# Fitting a nanobody to a helical face of intercellular adhesion protein R

The site on intercellular adhesion protein R from Eubacteriales posed a problem of mixed chemistry. Its helices placed aliphatic and aromatic side chains among acidic and basic ones, so a binder had to cover nonpolar surface without stranding the neighboring charges. Nothing here rests on binding measurements; every structure and effect was predicted.

Target sequence: MKRNTKEAILLAALHLFADKGYDGVSVRDIAEAVGIRQSSLYKHYESKQDIFDHILIQMEVQYQQMTQEVRAPQGDMAAVASAYERITTEELKAIARGMFFYWTESDYASQFRKMLMIEQYKSEAKSRLYHEYLTEGPLKYMTELFRLLIERECFIQEDEAFLALEFYAPIFFLMNKYDSGAKRDVLITQLDQHIEHFADHYRKD

Starting binder, a 115-residue nanobody (VHH): EVQLVESGGGLVQTGDSLRLSCAASGSIGEYSIMAWFRQAPGKQRELVARVLSGGSTYYADFAKVRFTISRDTAKQTVYLQMSSLRPEDTAVYYCAVIQGFLRYWGQGTQVTVSS

Here is the predicted structure of the unmutated complex.
């Protein structure tokens, strides 16, 4: 007995959407990928759109679990800033590696990122969703974090949005290189060098 | 910028029901999630329930039986119907709008359940 039929449907749909785009996938395709009848799928989800909506809900659950697993600071922004105030560069590298390989190697997260990359060109709503997850969302979060760290004199006086972009953009680029088959060890070296160089240049010690 | 206003909190007795509401101002995306969280004194903020504009819902285990989340998409408003309230439900209840990794929070509404 499949104890996670609802989950199996969701994951199969995610993989198909990441491969063919939302419009290129039917409910029948999803049911076939799971090995169930279409009528059985409808016991769990009302429509293809309902499946897509649940993919978004589940992404938040998956992300919260990941932040705990990589020991990334959590809580309100003041608590997060206090935690990063005390984190060593080596601990920051470890967190960054954990998050990097989550987005590139985790089955759910990597397919989710690829699905949004395909969908961003399909509508304004899908483009907004892509940016909320993968560009503007992360940048807005990091901009606020750097603003607080600058206020606490952990970083030199600088435009916080510039710091956020300079920190995040190389990491985003390296994820694309991973997708193109760049070797894991090479990417780890480049990621570590980026974080060390960023910290050396902008942190106050 | 999204602003959230919660209402409907208060002091009630064990076994009572209470309905919270929260209205969002400003544009929220078509795929936004509206949610309720709660924070008891000395505890971390925890999810109660969430709902998409299409009606898909998710509940924390403690909320599945006794609480119902619903949403009026046209009014950009989310509701939490709480029944069979217990003293352990005492907390500040926060409304949230979730748009990808962007999160917007209300100021919170106090719910106190006396024994």
């Amino acid at each position: 007995m499949k104890r996670n039929t609802k989950e199996a449907i969701l994951l199969a749909a995610l993989h198909l959407f990441a491969d063919k785009g939302y419009d290129g996938v039917s409910v029948r395709d999803i049911a076939e990928a799971v090995g169930i009848r279409q009528s059985s799928l409808y016991k769990h989800y009302e429509s293809k759109q309902d499946i897509f909506d649940h993919i978004l809900i589940q992404m938040e659950v998956q992300y919260q679990q990941m932040t705990q697993e990589v020991r990334a600071p959590q809580g309100d922004m003041a608590a997060v800033a206090s935690a990063y105030e005390r984190i060593t560069t080596e601990e920051l590298k470890a967190i960054a590696r954990g998050m990097f390989f989550y987005w590139t190697e985790s089955d759910y997260a990597s397919q989710f990122r690829k699905m949004l990359m395909i969908e961003q060109y399909k509508s304004e709503a899908k483009s907004r969703l892509y940016h909320e997850y993968l560009t503007e969302g992360p940048l807005k979060y990091m901009t606020e974090l750097f603003r607080l760290l600058i206020e606490r004199e952990c970083f030199i006086q600088e435009d916080e949005a510039f710091l956020a972009l300079e920190f995040y953009a190389p990491i985003f680029f390296l994820m694309n290189k991973y997708d193109s088959g760049a070797k894991r060890d090479v990417l780890i070296t480049q990621l570590d060098q980026h974080i060390e160089h960023f910290a050396d240049h902008y942190r106050k010690d | 910028e999204v602003q959230l206003v919660e209402s409907g909190g208060g002091l009630v007795q064990t076994g009572d029901s209470l309905r919270l509401s929260c209205a969002a101002s400003g544009s929220i995306g078509e795929y936004s999630i509206m949610a309720w969280f709660r924070q008891a004194p000395g505890k971390q903020r925890e999810l109660v329930a969430r709902v998409l504009s299409g009606g898909s819902t998710y509940y924390a285990d403690f909320a599945k039986v006794r609480f119902t989340i619903s949403r009026d998409t046209a009014k950009q408003t989310v509701y939490l119907q709480m029944s069979s309230l217990r003293p352990e439900d005492t907390a500040v209840y926060y409304c949230a709008v979730i748009q990808g990794f962007l999160r917007y929070w209300g100021q919170g509404t106090q719910v106190t359940v006396s024994s």

Residues are numbered sequentially along each chain, not by an antibody scheme. A script chose the replacements, and each mutant was built on and compared with the template, the best design up to that point.

## S56Y

Due to S56Y, the predicted interaction was undermined. Ser56 in the binder's CDR2 had formed a hydrogen bond with target Asp50, whereas tyrosine only grazed that residue. Binder Ile33 also lost target Ile57, although binder Leu102 reached target Glu132. A short hydroxyl side chain probably met the carboxylate more easily than a long aromatic one.

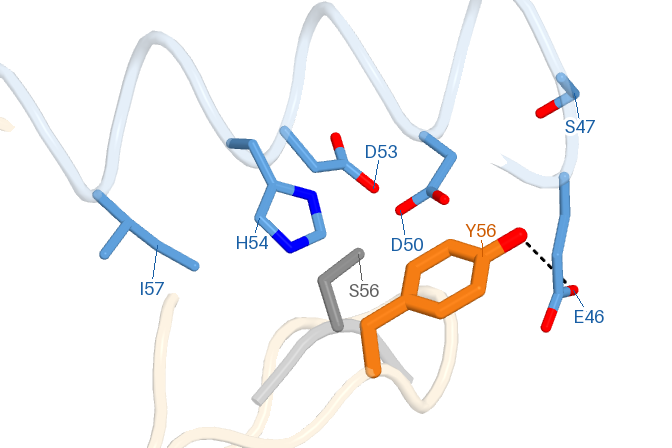
S56Y near target Asp50, Asp53 and His54, with the old side chain in gray, the new one in orange and target residues in blue. These views use one predicted model apiece and draw its polar contacts as dashes; a bond that most other predictions lack is treated as absent in the text.

## Y31Q/G100Y

With Y31Q/G100Y, the binder was expected to bind far less tightly. Tyr31 in CDR1 had rested against target Phe52, Leu56, Ala125, Lys126 and Leu129, while Gly100 in CDR3 had skimmed target Glu132 and Tyr133. The mutant could not be placed on the target reliably. Removing a broad aromatic surface and adding bulk at a glycine were both plausible causes, but their effects could not be separated.

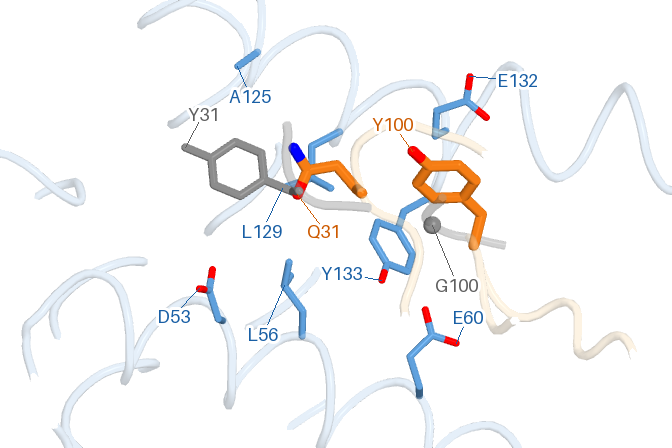
Y31Q/G100Y with target residues including Leu56, Leu129, Glu132 and Tyr133.

## Y31L/Y104F

In silico, the Y31L/Y104F mutant's affinity declined relative to the template. Leu31 kept target Ala125 and Leu129 but lacked the tyrosine's contacts with Phe52, Leu56 and Lys126. In CDR3, Phe104 had no hydroxyl to maintain Tyr104's hydrogen bond to target Lys140. Binder Phe101 gained target Met59, but each replacement had given something up, and either could have caused the decline.

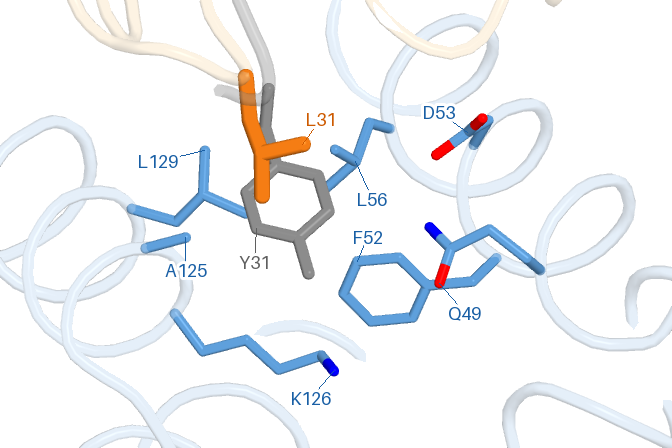
Y31L beside target Phe52, Leu56, Ala125, Lys126 and Leu129.

## G100L

In the G100L mutant, the modelled interaction with the target was weakened. Unlike glycine, Leu100 lay against target Met59, Glu60, Tyr63, Trp103 and Tyr133, and its backbone formed a hydrogen bond with Glu60. However, binder Phe101 lost target Trp103 and Tyr133 while picking up Tyr141, and binder Arg50 no longer rested against target Glu60. The leucine seemed to compete with its neighbor for the same aromatic patch, so its new contacts came at a price.

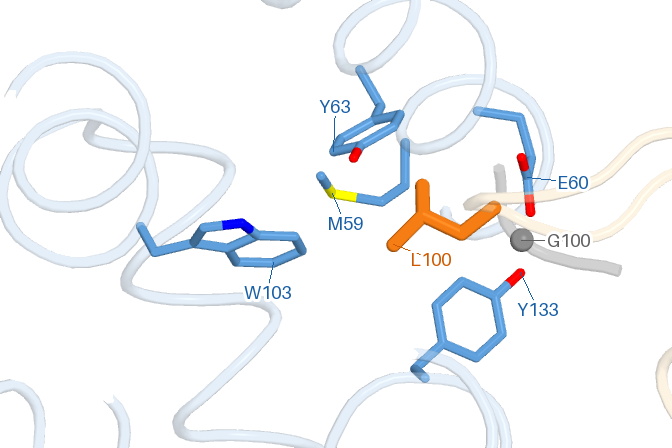
G100L with target Met59, Glu60, Tyr63, Trp103 and Tyr133, the old binder overlaid on the new pose.

## L52T

Predicted binding by the L52T mutant surpassed that of the template. Leu52 in CDR2 had made nonpolar contact with target Asp53, Leu56 and Ile57. Threonine stayed against Asp53 and Ile57 and added a hydrogen bond to Asp53. Binder Ile33 took over the contact with target Leu56, while binder Arg50 lost its packing against target Glu60. A hydroxyl paired with a methyl group plausibly suited a spot where an acid adjoined an aliphatic residue. L52T was carried into the template.

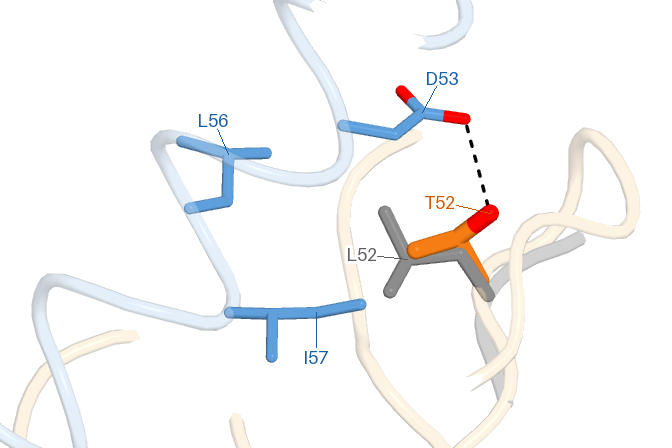
L52T against target Asp53, Leu56 and Ile57.

## E30K

For the E30K mutant, the computed strength of binding persisted. Glutamate and lysine at this CDR1 position both leaned on target Ala125. An alanine offers no charge to pair with, which may explain why reversing the binder's charge mattered so little. The template kept Glu30.

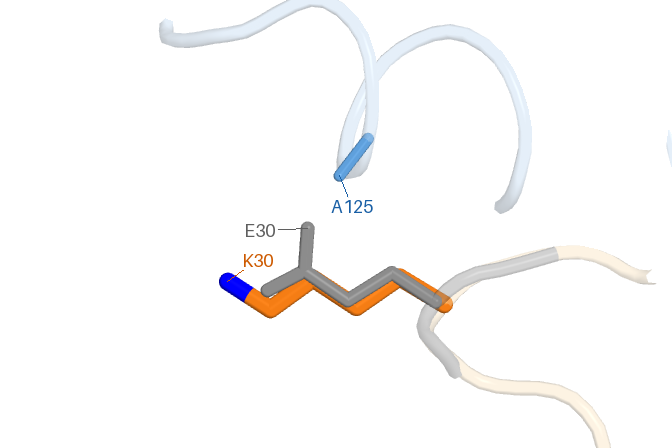
E30K next to target Ala125.

## G29S

Due to G29S, the modelled interaction was reinforced. Gly29 in CDR1 had only brushed target Arg128 and Glu132. Serine settled against Arg128 and formed a hydrogen bond with Glu132, while binder Ser27 gave up its hydrogen bonding to Arg128. The exchange was apparently favorable, perhaps because a small hydroxyl could engage the acid with little added bulk. G29S joined L52T in the template.

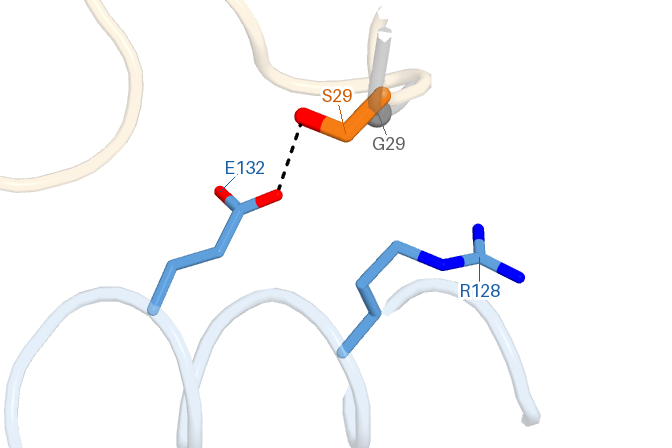
G29S with target Arg128 and Glu132.

## Y58S/F101L

With Y58S/F101L, the binder was expected to bind more tightly. Ser58 in CDR2 touched target Ile57, as the tyrosine had. In CDR3, Phe101 had contacted target Met59, Tyr63, Trp103 and Tyr133. Leu101 kept Tyr63 and Tyr133, reached Pro138 and formed a main-chain hydrogen bond with target Glu132. The smaller side chain may have let the loop sit more comfortably, but neither replacement was tested alone, so the credit belonged to the pair. Both entered the template.

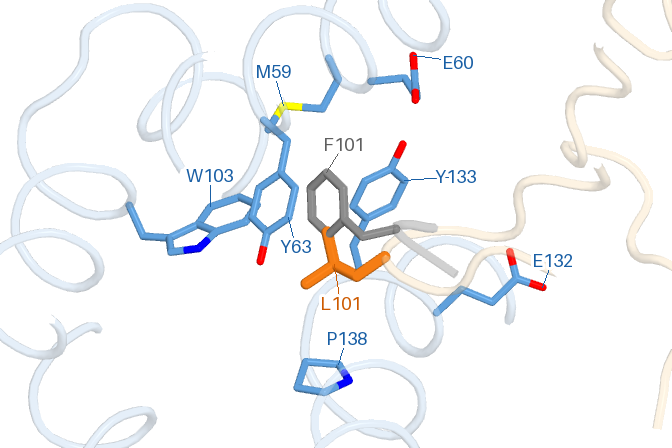
F101L among target residues including Tyr63, Glu132, Tyr133 and Pro138.

## T52Q

In silico, the T52Q mutant's affinity fell below the template's. Glutamine lost threonine's hydrogen bond to target Asp53 and its packing against Asp53 and Ile57, making only glancing contact with target Leu56. The binder shifted as a whole: its Ile33 left target Leu56, and its Leu101 lost both target Pro138 and the main-chain bond to Glu132. A long polar side chain appeared to fit poorly here, with effects reaching as far as CDR3.

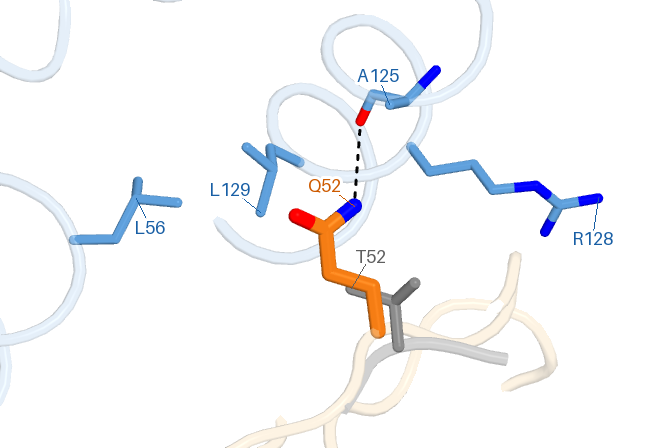
T52Q with target Leu56, Ala125, Arg128 and Leu129, the old binder overlaid on the new pose.

## S29I/L102M

In the S29I/L102M mutant, the predicted interaction was preserved. Ile29 traded serine's hydrogen bond for nonpolar contact spanning target Arg128, Leu129 and Glu132. Met102 in CDR3 kept target Tyr141 but lost leucine's contacts with Gly137 and Lys140. Binder Arg103 reached target Gln64, while binder Leu101 lost target Pro138 and its main-chain bond to Glu132. Gains and losses may have cancelled, and the template was unchanged.

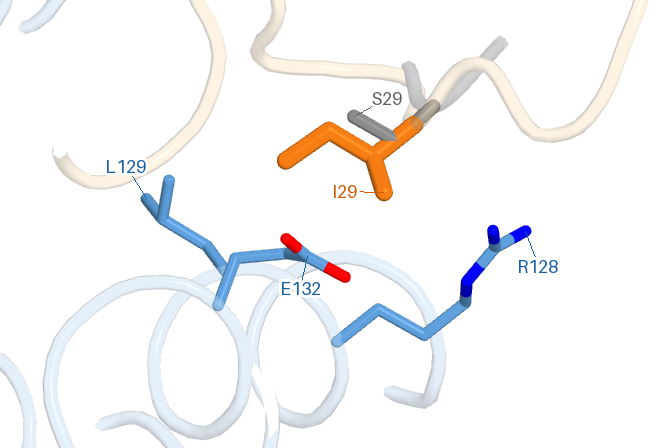
S29I alongside target Arg128, Leu129 and Glu132.

## T52N

Computed binding by the T52N mutant trailed far behind that of the template. Asparagine formed a hydrogen bond with the backbone of target Asp53 but lost threonine's packing against Asp53 and Ile57. Elsewhere, binder Ile33, Thr57 and Leu102 lost their links to target Leu56, His54 and Tyr141, respectively. New contacts from binder Arg50 to target Glu60 and Val61, and from binder Ser56 to target His54, did not compensate. Together with T52Q, this suggested that position 52 needed nonpolar contact and that a hydrogen bond alone was insufficient.

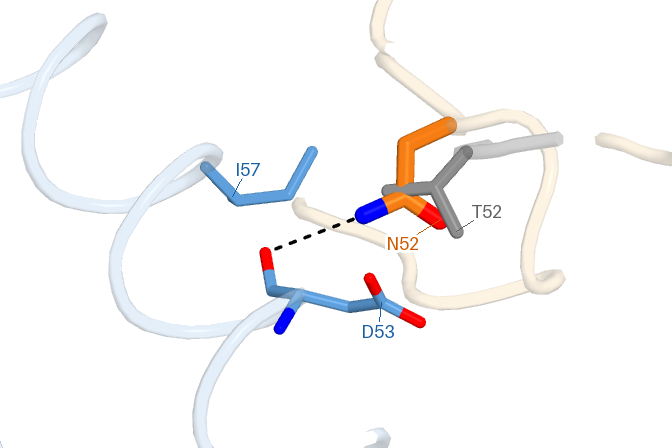
T52N near target Asp53 and Ile57.

## R50L/G100D

For the R50L/G100D mutant, the predicted strength of binding shrank sharply. Leu50 in CDR2 touched target Ile57 but could not make arginine's salt bridge with target Glu60. Asp100 pressed against target Glu132 and Gly137, bringing like charges together. Among other changes, binder Glu30 gained a salt bridge with target Arg128, and binder Leu101 lost its main-chain bond to target Glu132. Both replacements looked electrostatically unfavorable on this acidic surface, though their shares of the loss were unknown.

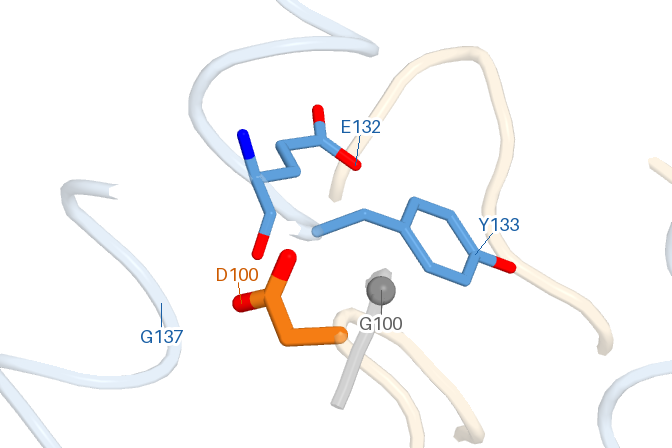
G100D with target Glu132, Tyr133 and Gly137.

## I28L

Due to I28L, the modelled interaction was neither helped nor harmed appreciably. Ile28 in CDR1 had made only marginal contact with target Arg128, and leucine made no consistent contact at all. A conservative change at the rim probably had little to disturb. Ile28 was retained.

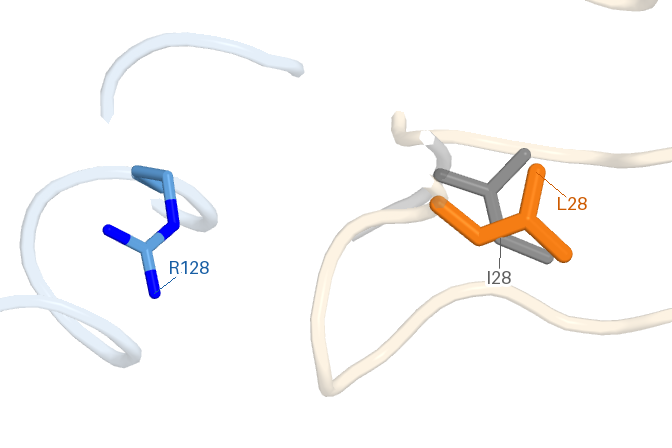
I28L in the vicinity of target Arg128.

## S27W/S56K

With S27W/S56K, the binder was expected to bind much less tightly. Trp27 in CDR1 lay against target Arg128, which serine had only skimmed. Lys56 formed salt bridges with target Glu46 and Asp50 and touched His54, in place of serine's hydrogen bonds to Asp50 and Asp53. Meanwhile, binder Ser29 and Thr52 lost their hydrogen bonds to target Glu132 and Asp53, and binder Ile33 left target Leu56. Either larger residue might have unsettled these contacts, and exposed salt bridges often repay little of the cost of shedding water.

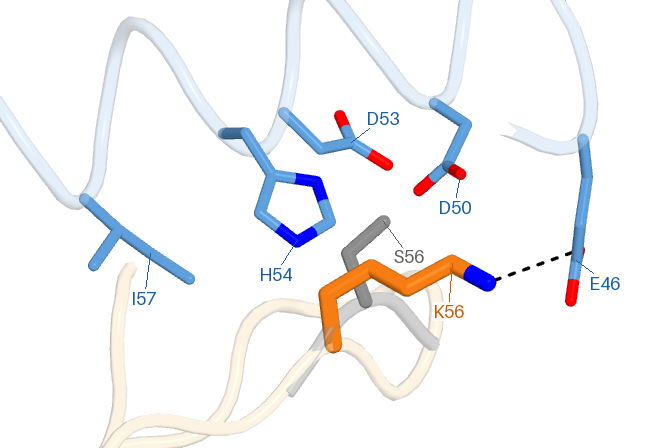
S56K with target Glu46, Asp50, Asp53, His54 and Ile57.

## T52L/S53N

In silico, the T52L/S53N mutant's affinity was on par with the template's. Leu52 gave up the hydrogen bond to target Asp53 but covered Asp53, Leu56 and Ile57, while binder Ile33 lost Leu56. Neither serine nor asparagine at binder position 53 engaged the target consistently. Binder Ser27 regained its hydrogen bonding to target Arg128, which may have offset the loss. Threonine's earlier advantage over leucine might therefore have depended on the surrounding sequence. The template stayed as it was.

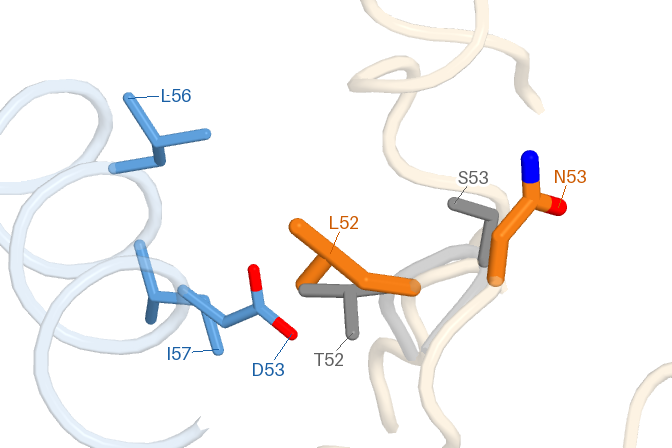
T52L/S53N with target Asp53, Leu56 and Ile57.

## E30L/L102W

In the E30L/L102W mutant, the computed interaction held at about the template's level. Leu30 drew back to faint contact with target Ala125. Trp102 kept target Gly137 and Tyr141 and exchanged Lys140 for Pro138. Binder Leu101 lost target Pro138 and its main-chain bond to Glu132 but gained Met59, one of several shifts across the interface. The larger ring seemed to redistribute contacts without net benefit, and neither replacement was kept.

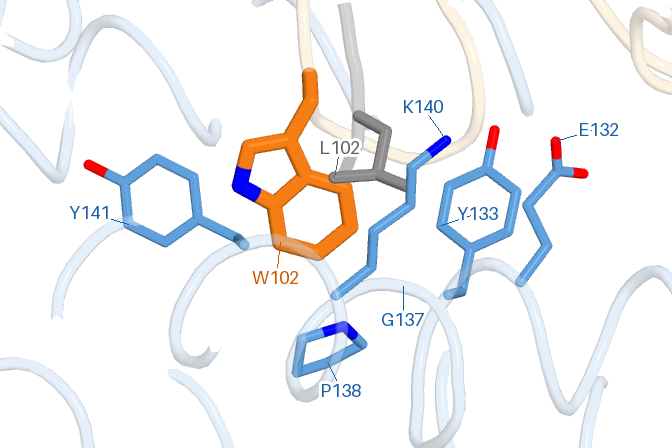
L102W beside target residues including Gly137, Pro138, Lys140 and Tyr141.

## The design with G29S/L52T/Y58S/F101L

The best design carried G29S/L52T/Y58S/F101L. It was predicted to bind far better than the starting nanobody, and its interface was modelled with confidence.

Final sequence: EVQLVESGGGLVQTGDSLRLSCAASGSISEYSIMAWFRQAPGKQRELVARVTSGGSTSYADFAKVRFTISRDTAKQTVYLQMSSLRPEDTAVYYCAVIQGLLRYWGQGTQVTVSS

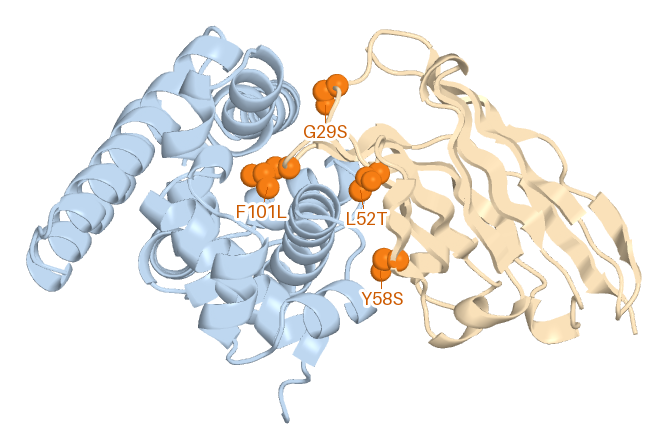
The whole final complex, with the target in pale blue, the binder in pale orange and the side chains that differ from the start as orange spheres.

## What the predictions favored on this target

The predictions favored nonpolar anchors flanked by small hydrogen-bonding residues. Binder Tyr31 spanned the target surface from Phe52 and Leu56 to Leu129, and both mutants lacking it fared worse, though each carried a second replacement. Binder Ile33 covered target Leu56 and Ile57. In CDR3, Leu101, adopted together with Ser58, met target Tyr63, Tyr133 and Pro138. Position 102 lay against target Tyr141 and accepted other hydrophobic residues in double mutants.

The target's acids were best matched by binder Ser29 at Glu132, Ser56 at Asp50 and Asp53, and Arg50 and Arg103 at Glu60. Binder position 52 needed a side chain able to pack against target Asp53 and Ile57, preferably threonine, with leucine a workable alternative. Binder positions 28 and 30 tolerated the changes tried.

The models argued against amides at binder position 52, large residues at 56 and the tested replacements of Gly100, especially an acid beside target Glu132. They gave little reward for new contacts or salt bridges that came at the expense of those already holding the loops in place.